Mutations in an antibody Fv against coatomer subunit zeta

Target, coatomer subunit zeta (residues written without a prefix): MDGFMMDIIKGMCIMDNDGNRILAKYYDKNILSTLKEQKAFEKNLFNKTHRSNTEIIMLDGLTCVYKSNVDLFFYVMGNAYENELILLSVLNCLYDSISLILKKNVEKRLVLENLEIIMLAFDEICDGGIILDADPSSVVKRVDLRNDDIPIAEQTVAQVLQSAREQLKWSILK

Starting Fv (heavy chain H: and light chain L:, each numbered sequentially): VH: QVQLQESGPGLVKPSETLSLTCTVSGFSISSSSWHWVRQAPGKGLEWLGVIFPLGSTNYNTPFTSRLTISVDTSKNQFSLKLSSVTAADTAVYYCARADEDGNVHWGQGTLVTVSS VL: EIVLTQSPDFQSVTPKEKVTITCRASQSVHDVLHWYQQKPDQSPKLLIKHTSELVSGIPSRFSGSGSGTDFTLTINSLEAEDAATYYCQQNHGNRWTFGQGTKLEIK

Predicted complex (target, then binder):
């Protein structure tokens, strides 16, 4: 199965204005497979992209396309030889899906408050590095069907508390 | 030498579409970011948006419903269309290139007047 | 979203004196803050990039400093040709915002 179904996406992530992870998925068994590797890559990626006048960077053997708004940075990673337009279509789908979910109010606070439904959107777009859907309207429809029974507010509060605990640890260490 | 030159009609009627082209010479549109900025008479600089060579765009929020920026790599040009213009859109329009090192190169600017 | 507020809006200064213009961002832009000079009927001219990096060809009397939300452009020993309007600009996240401008005149 499947030399013809190629793993295209190596990872997708969202970071805040300080380069801290909000949400990430990494799909390759051997590339960025540990949290330590992921955190180091994310720090380097943010440092090289937040000042940049470009939409694409080659970093650590990966092709990374990115975009930002207000207080968020969105990234999609593929291998070094990947077609950038394919990666860009996935990036645009990720962003546009989140925009539809949040009724065009794409900002850090609302992403954190809706993190579980946004995690569902990640999974509707890409699974195991394979692109499942690149149409934002279709992604959002499937996310709505899967999310009917999950109380978003309860999960958002838990995730905010966990994120706050992580930030507190970081502040105490430095 | 790298030059950017804006071109298009200097007079546009209200409710019509303002259309400008930036022609890049001495440098290929292949990387970097390509911006439109305007300046109303006696006022400050206002960023309109950016296009990247692969076609990705980012627009300033007040303009998202009216603004289209496009690129034609075969002609080494990028363009601006602003629909439904009013007198408030009267300004000098600049195109600009922002390179990987953070340098920014500006066109001369072209005055566009919106008037009956 | 990111607002840049310059101070002062206008300054009249004697030649050879030091001029300081400030720029405050509504949230951190790290060091991605640039300074431009614009003379009447001319395009903006980049002076300082990334807070403190002097652009090639710009006189060394211009300097920049700051970080995060508070930034300063300094002109040491002002010259007559420095009469212009000065803008700060941020490029955090590939979205540009300009300050409202500081008009500098020579007495």
């Amino acid at each position: 199965m499947d030399g013809f179904m190629m793993d295209i996406i190596k990872g997708m992530c969202i970071m805040d204005n300080d380069g801290n992870r909000i949400l990430a998925k990494y799909y390759d068994k051997n590339i960025l497979s540990t949290l330590k590797e992921q955190k180091a890559f994310e720090k380097n990626l943010f440092n090289k992209t937040h000042r940049s006048n470009t939409e694409i960077i080659m970093l650590d053997g990966l092709t990374c396309v990115y975009k930002s708004n207000v207080d968020l940075f969105f990234y999609v990673m593929g291998n070094a030889y990947e077609n950038e337009l394919i990666l860009l279509s996935v990036l645009n789908c990720l962003y546009d899906s989140i925009s539809l979910i949040l009724k065009k109010n794409v900002e850090k606070r609302l992403v954190l408050e809706n993190l579980e439904i946004i995690m569902l959107a990640f999974d509707e777009i890409c699974d195991g590095g394979i692109i499942l859907d690149a149409d934002p309207s279709s992604v959002v429809k499937r996310v709505d069907l899967r999310n009917d029974d999950i109380p978003i507010a309860e999960q958002t509060v838990a995730q905010v508390l966990q994120s706050a605990r992580e930030q507190l640890k970081w502040s105490i260490l430095k | 030498q790298v030059q950017l030159q804006e071109s298009g009609p200097g007079l546009v009627k209200p409710s019509e579409t303002l259309s400008l082209t930036c022609t890049v010479s001495g440098f290929s549109i292949s990387s970097s970011s390509w911006h439109w900025v305007r300046q109303a008479p006696g006022k400050g600089l206002e960023w309109l948006g950016v296009i990247f060579p692969l076609g990705s765009t980012n627009y300033n929020t007040p303009f998202t419903s009216r603004l289209t920026i496009s690129v034609d790599t075969s002609k080494n040009q990028f363009s601006l269309k602003l629909s439904s213009v009013t007198a408030a859109d009267t300004a000098v329009y600049y195109c600009a290139r922002a390179d990987e090192d953070g340098n920014v190169h500006w066109g001369q600017g072209t005055l566009v007047t919106v008037s009956s | 979203e990111i607002v840049l507020t310059q101070s002062p809006d206008f300054q009249s200064v004697t030649p050879k004196e030091k001029v300081t213009i400030t720029c405050r961002a509504s949230q951190s832009v790290h060091d991605v803050l640039h300074w431009y000079q614009q003379k009447p009927d001319q395009s903006p001219k980049l002076l300082i990039k990334h807070t403190s990096e002097l652009v090639s060809g710009i006189p060394s009397r211009f300097s920049g400093s700051g970080s995060g939300t508070d930034f300063t452009l300094t002109i040491n020993s002002l010259e007559a040709e420095d009469a212009a309007t000065y803008y700060c600009q941020q490029n955090h996240g590939n979205r540009w915002t300009f300050g409202q401008g500081t008009k500098l005149e020579i007495k």

All structures and binding outcomes here came from computational prediction, and none was measured.

The first mutant combined H:L54→V with L:H30→Y, and its predicted binding was weaker than that of the starting design. The leucine had rested against target E55 and L85, with a backbone hydrogen bond to E55, whereas the shorter valine met only L88. The tyrosine kept contact with target H50, reached F46 and traded a hydrogen bond to the N17 backbone for one to D18. H:S33 also stopped packing against N53. The losses may have outweighed the gains, and the start remained the working design.

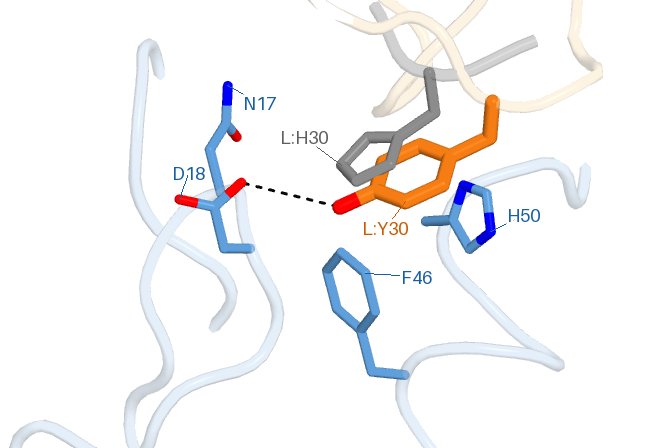
L:H30→Y with the old side chain in gray, the new one in orange and target N17, D18, F46 and H50 in blue. Throughout, dashed lines are the polar contacts of just the one model drawn; the text goes by what most predictions agree on, which may be fewer bonds.

With H:F52→Q and L:N94→Q, computed binding went up. H:Q52 lay against target T54 and E55, as the phenylalanine had. L:N94 had hydrogen-bonded to the S52 backbone, while glutamine, one methylene longer, bonded to the backbones of T54, Y66 and S68 and settled against Y66 and K67. That reach to the target strand was a plausible source of the gain, although neither mutation was tested alone. Both entered the working design.

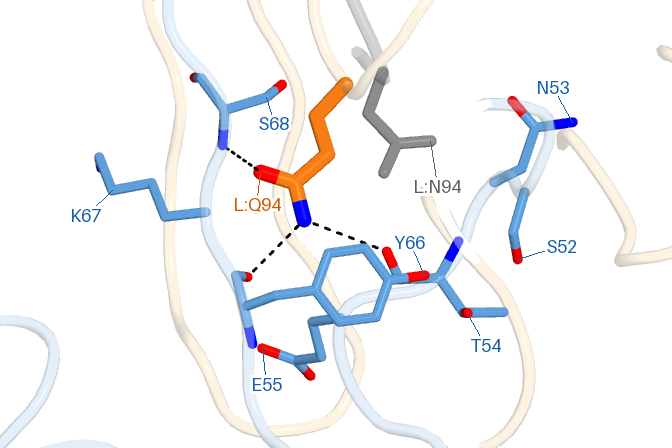
L:N94→Q with target S52, N53, T54, E55, Y66, K67 and S68.

Pairing H:T57→V with L:W96→F was predicted to be damaging. The threonine's backbone had hydrogen-bonded to target K67, but valine made no lasting contact, perhaps because the loop sat differently without the hydroxyl. Either ring at L:96 only grazed N53. Elsewhere, L:G93 gained a hydrogen bond to S68, while those from L:H30 to D18 and from L:H92 to target H50 disappeared. Neither mutation was kept.

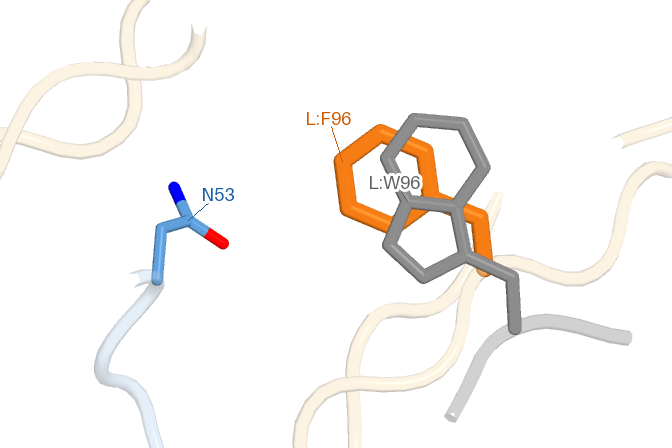
L:W96→F with target N53.

A mutant carrying H:S33→I and L:G93→V was far less likely to bind than the working design, by the model. Isoleucine replaced the serine's hydrogen bond to the target N53 backbone with packing against N53 and T54. The glycine had bonded backbone to backbone with target H50, whereas valine bonded to S68 and leaned on V70 and F73. L:Q94 also lost its bond to Y66. The branched side chains may have disturbed a close polar fit, and both were dropped.

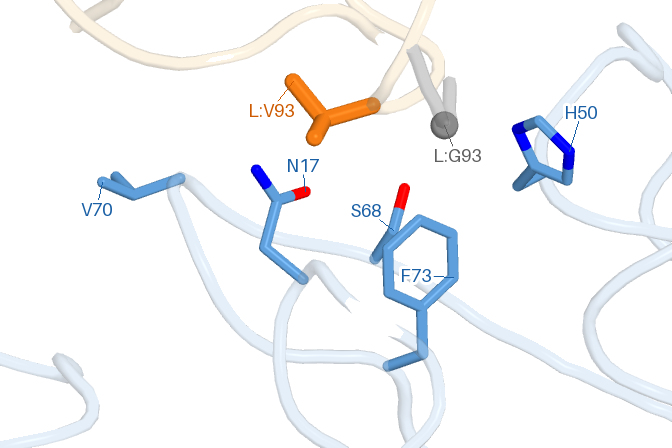
L:G93→V with target N17, H50, S68, V70 and F73.

Computed binding went down with L:Q27→H and L:D31→F. The glutamine had only brushed target N17, V70 and D71, and histidine found no stable partner. The aspartate had formed a salt bridge with R51, while phenylalanine lay against H50 and R51 without offering a countercharge. L:H50 lost its hold on R51 too. Poorer pairing of that arginine was the likelier cause, and the working design stayed as it was.

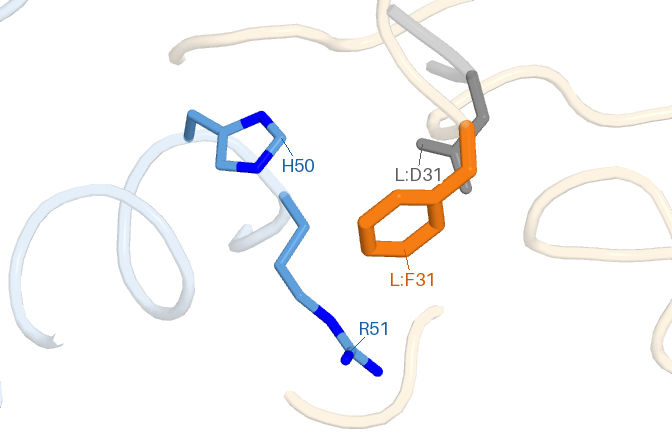
L:D31→F with target H50 and R51.

L:H50→A together with L:G93→E made predicted binding far weaker. L:H50 had pressed against target R51 and hydrogen-bonded to it, and L:G93 had bonded to the backbone of target H50. The mutant could not be placed reliably on the target, so its contacts were unknown. Lost support for R51 and crowding by a large, charged glutamate were both possible reasons. The pair was discarded.

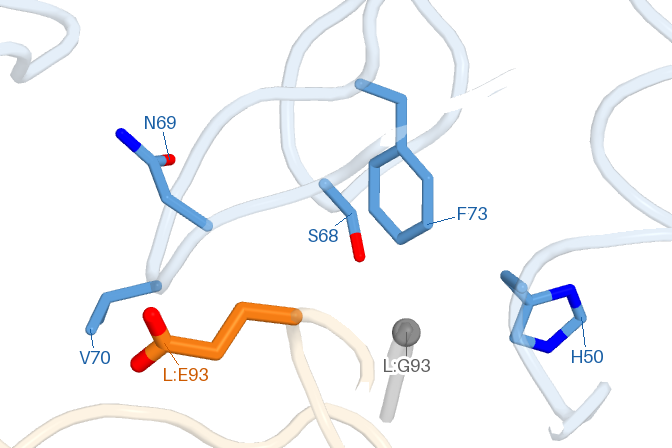
L:G93→E with target H50, S68, N69, V70 and F73.

After H:Q52→F and L:H92→Y, computed binding was about the same. Phenylalanine touched target T54 and E55, like the glutamine. Tyrosine occupied the histidine's place among N17, F46, H50 and F73, bonding to the N17 backbone but no longer to H50. H:S33 and L:H30 also lost hydrogen bonds. Gains and losses may have cancelled, and neither mutation was adopted.

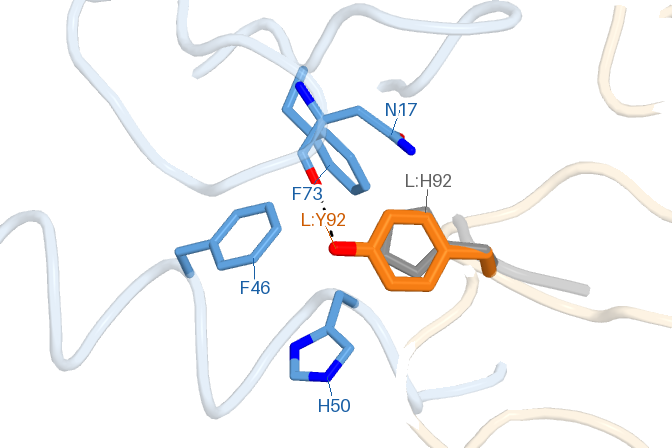
L:H92→Y with target N17, F46, H50 and F73.

The combination of H:Q52→N and L:R95→H was predicted to be severely damaging. The shorter asparagine still reached target E55 but gave up T54. The arginine had only skimmed S68, N69 and V70, and histidine stayed loosely near S68 and N69. Leaving T54 uncovered may have contributed, but these small shifts did not explain so large a drop. The working design was retained.

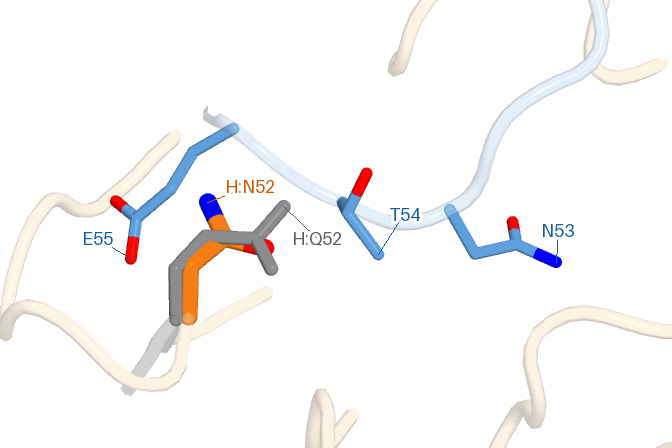
H:Q52→N with target N53, T54 and E55.

H:Q52→F together with H:G102→N made predicted binding far stronger. The phenylalanine ring covered target N53 as well as T54 and E55. Where glycine had scarcely reached N53, asparagine hydrogen-bonded to it and to the R51 backbone, although L:H50 lost its own bond to R51. An amide can both donate and accept hydrogen bonds, which probably suited this polar loop, but its share of the gain could not be separated from the ring's. This mutant became the working design.

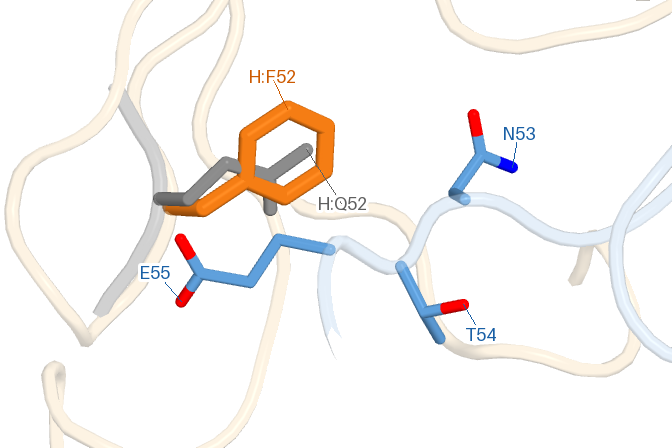
H:Q52→F with target N53, T54 and E55.

L:V32→N and L:H92→L were predicted to be tolerated, with little change from the new working design. Asparagine kept the valine's contact with target R51 and added packing and a hydrogen bond to H50. Leucine stayed against N17, H50 and F73, but lacked the histidine's contact with F46 and its bond to H50. The new bond may have made up for the lost one. The pair was not carried forward.

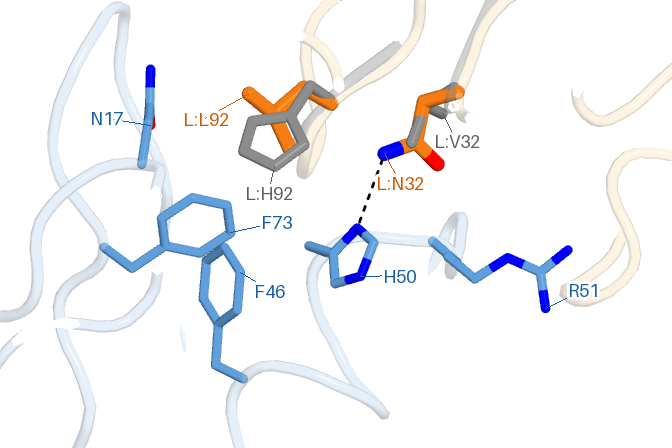
L:H92→L and L:V32→N with target N17, F46, H50, R51 and F73.

Introducing H:L54→K and L:Q27→V left the Fv less likely to bind, by the model. The leucine had nestled against target E55, I56, E84 and L85. Lysine kept the backbone bond to E55, reached L88 and formed a salt bridge with E84, but left I56 and L85. L:27 stayed peripheral. The new charge pair apparently did not repay the lost hydrophobic contact, and both mutations were set aside.

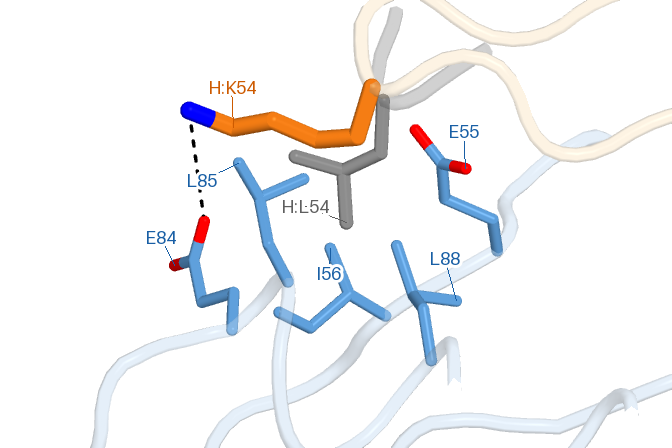
H:L54→K with target E55, I56, E84, L85 and L88.

With H:S33→A and L:R95→M, predicted binding was essentially unchanged. Alanine still touched target N53 but lacked the serine's hydrogen bond to its backbone, and methionine lay against N69 as arginine had. N53 gained a bond from H:H35 and lost one from L:N91. This suggested that neither the hydroxyl nor the positive charge was essential. The working design was left alone.

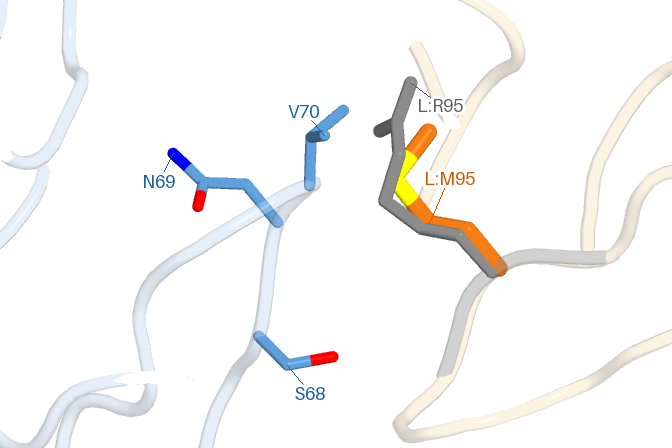
L:R95→M with target S68, N69 and V70.

For H:F52→Q with L:H92→F, computed binding went down sharply. Glutamine exchanged the ring's packing against target N53 for a hydrogen bond to its backbone, and nearby H:S56, H:T57 and H:N58 lost their interactions with L88, K67 and S68. L:F92 kept the histidine's neighbours but could not bond to target H50. Since tyrosine and leucine at L:92 had been tolerated in other pairs, loosening of CDR-H2 seemed the likelier cause. Neither mutation was kept.

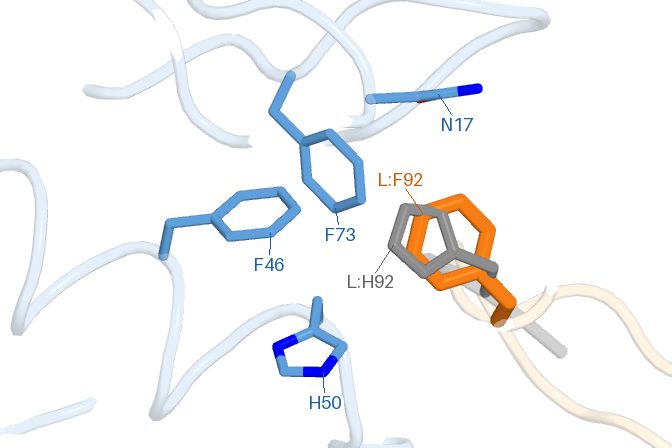
L:H92→F with target N17, F46, H50 and F73.

A mutant with H:F52→R and L:R95→Q had far weaker predicted binding. H:R52 still covered target N53, T54 and E55 and added a bond to the N53 backbone, yet H:S56, H:T57 and H:A98 lost their interactions with L88, K67 and N53. L:Q95 left N69 and only grazed N53. The long, charged arginine may have unsettled its loop, though the loss at N69 could also have mattered. This pair was dropped.

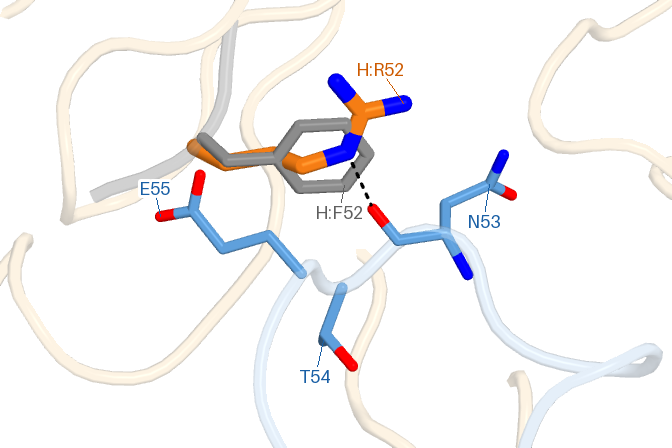
H:F52→R with target N53, T54 and E55.

The best design overall differed from the start by H:G102→N and L:N94→Q, with H:52 back at phenylalanine. Its predicted binding was far stronger than the start's, and its interface was modelled with confidence.

Final sequence: VH: QVQLQESGPGLVKPSETLSLTCTVSGFSISSSSWHWVRQAPGKGLEWLGVIFPLGSTNYNTPFTSRLTISVDTSKNQFSLKLSSVTAADTAVYYCARADEDNNVHWGQGTLVTVSS VL: EIVLTQSPDFQSVTPKEKVTITCRASQSVHDVLHWYQQKPDQSPKLLIKHTSELVSGIPSRFSGSGSGTDFTLTINSLEAEDAATYYCQQNHGQRWTFGQGTKLEIK

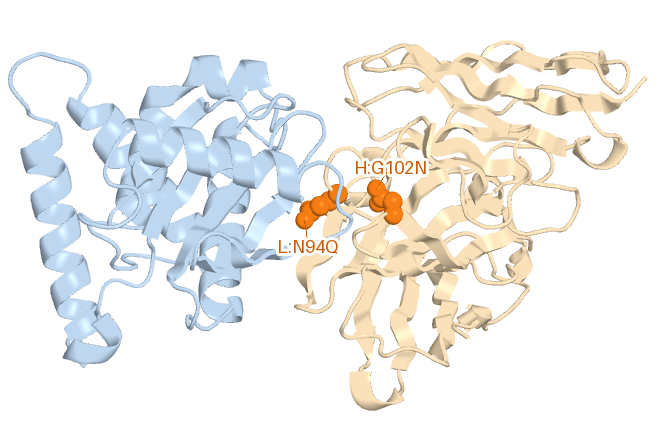
The whole final complex, with the target in pale blue, the binder in pale orange and the side chains from H:G102→N and L:N94→Q as orange spheres.

For this target, the predictions favored a close polar fit around the H50 to T54 loop and the Y66 to S68 strand. That meant amides able to reach target backbone, with asparagine at H:102 and glutamine at L:94, and an acidic L:D31 alongside L:H50 at target R51. They also favored hydrophobic cover nearby, with phenylalanine at H:52 over N53 to E55 and leucine at H:54 against I56 and L85. A small residue suited H:33, and glycine suited L:93. There was some latitude for asparagine at L:32, tyrosine or leucine at L:92 and methionine at L:95.

The predictions disfavored added bulk at H:33 and L:93, removal of the partners of R51, valine or lysine at H:54, and polar replacements for H:F52 once H:N102 was present. Because every mutation was tested in a pair, these preferences for individual positions remained inferences.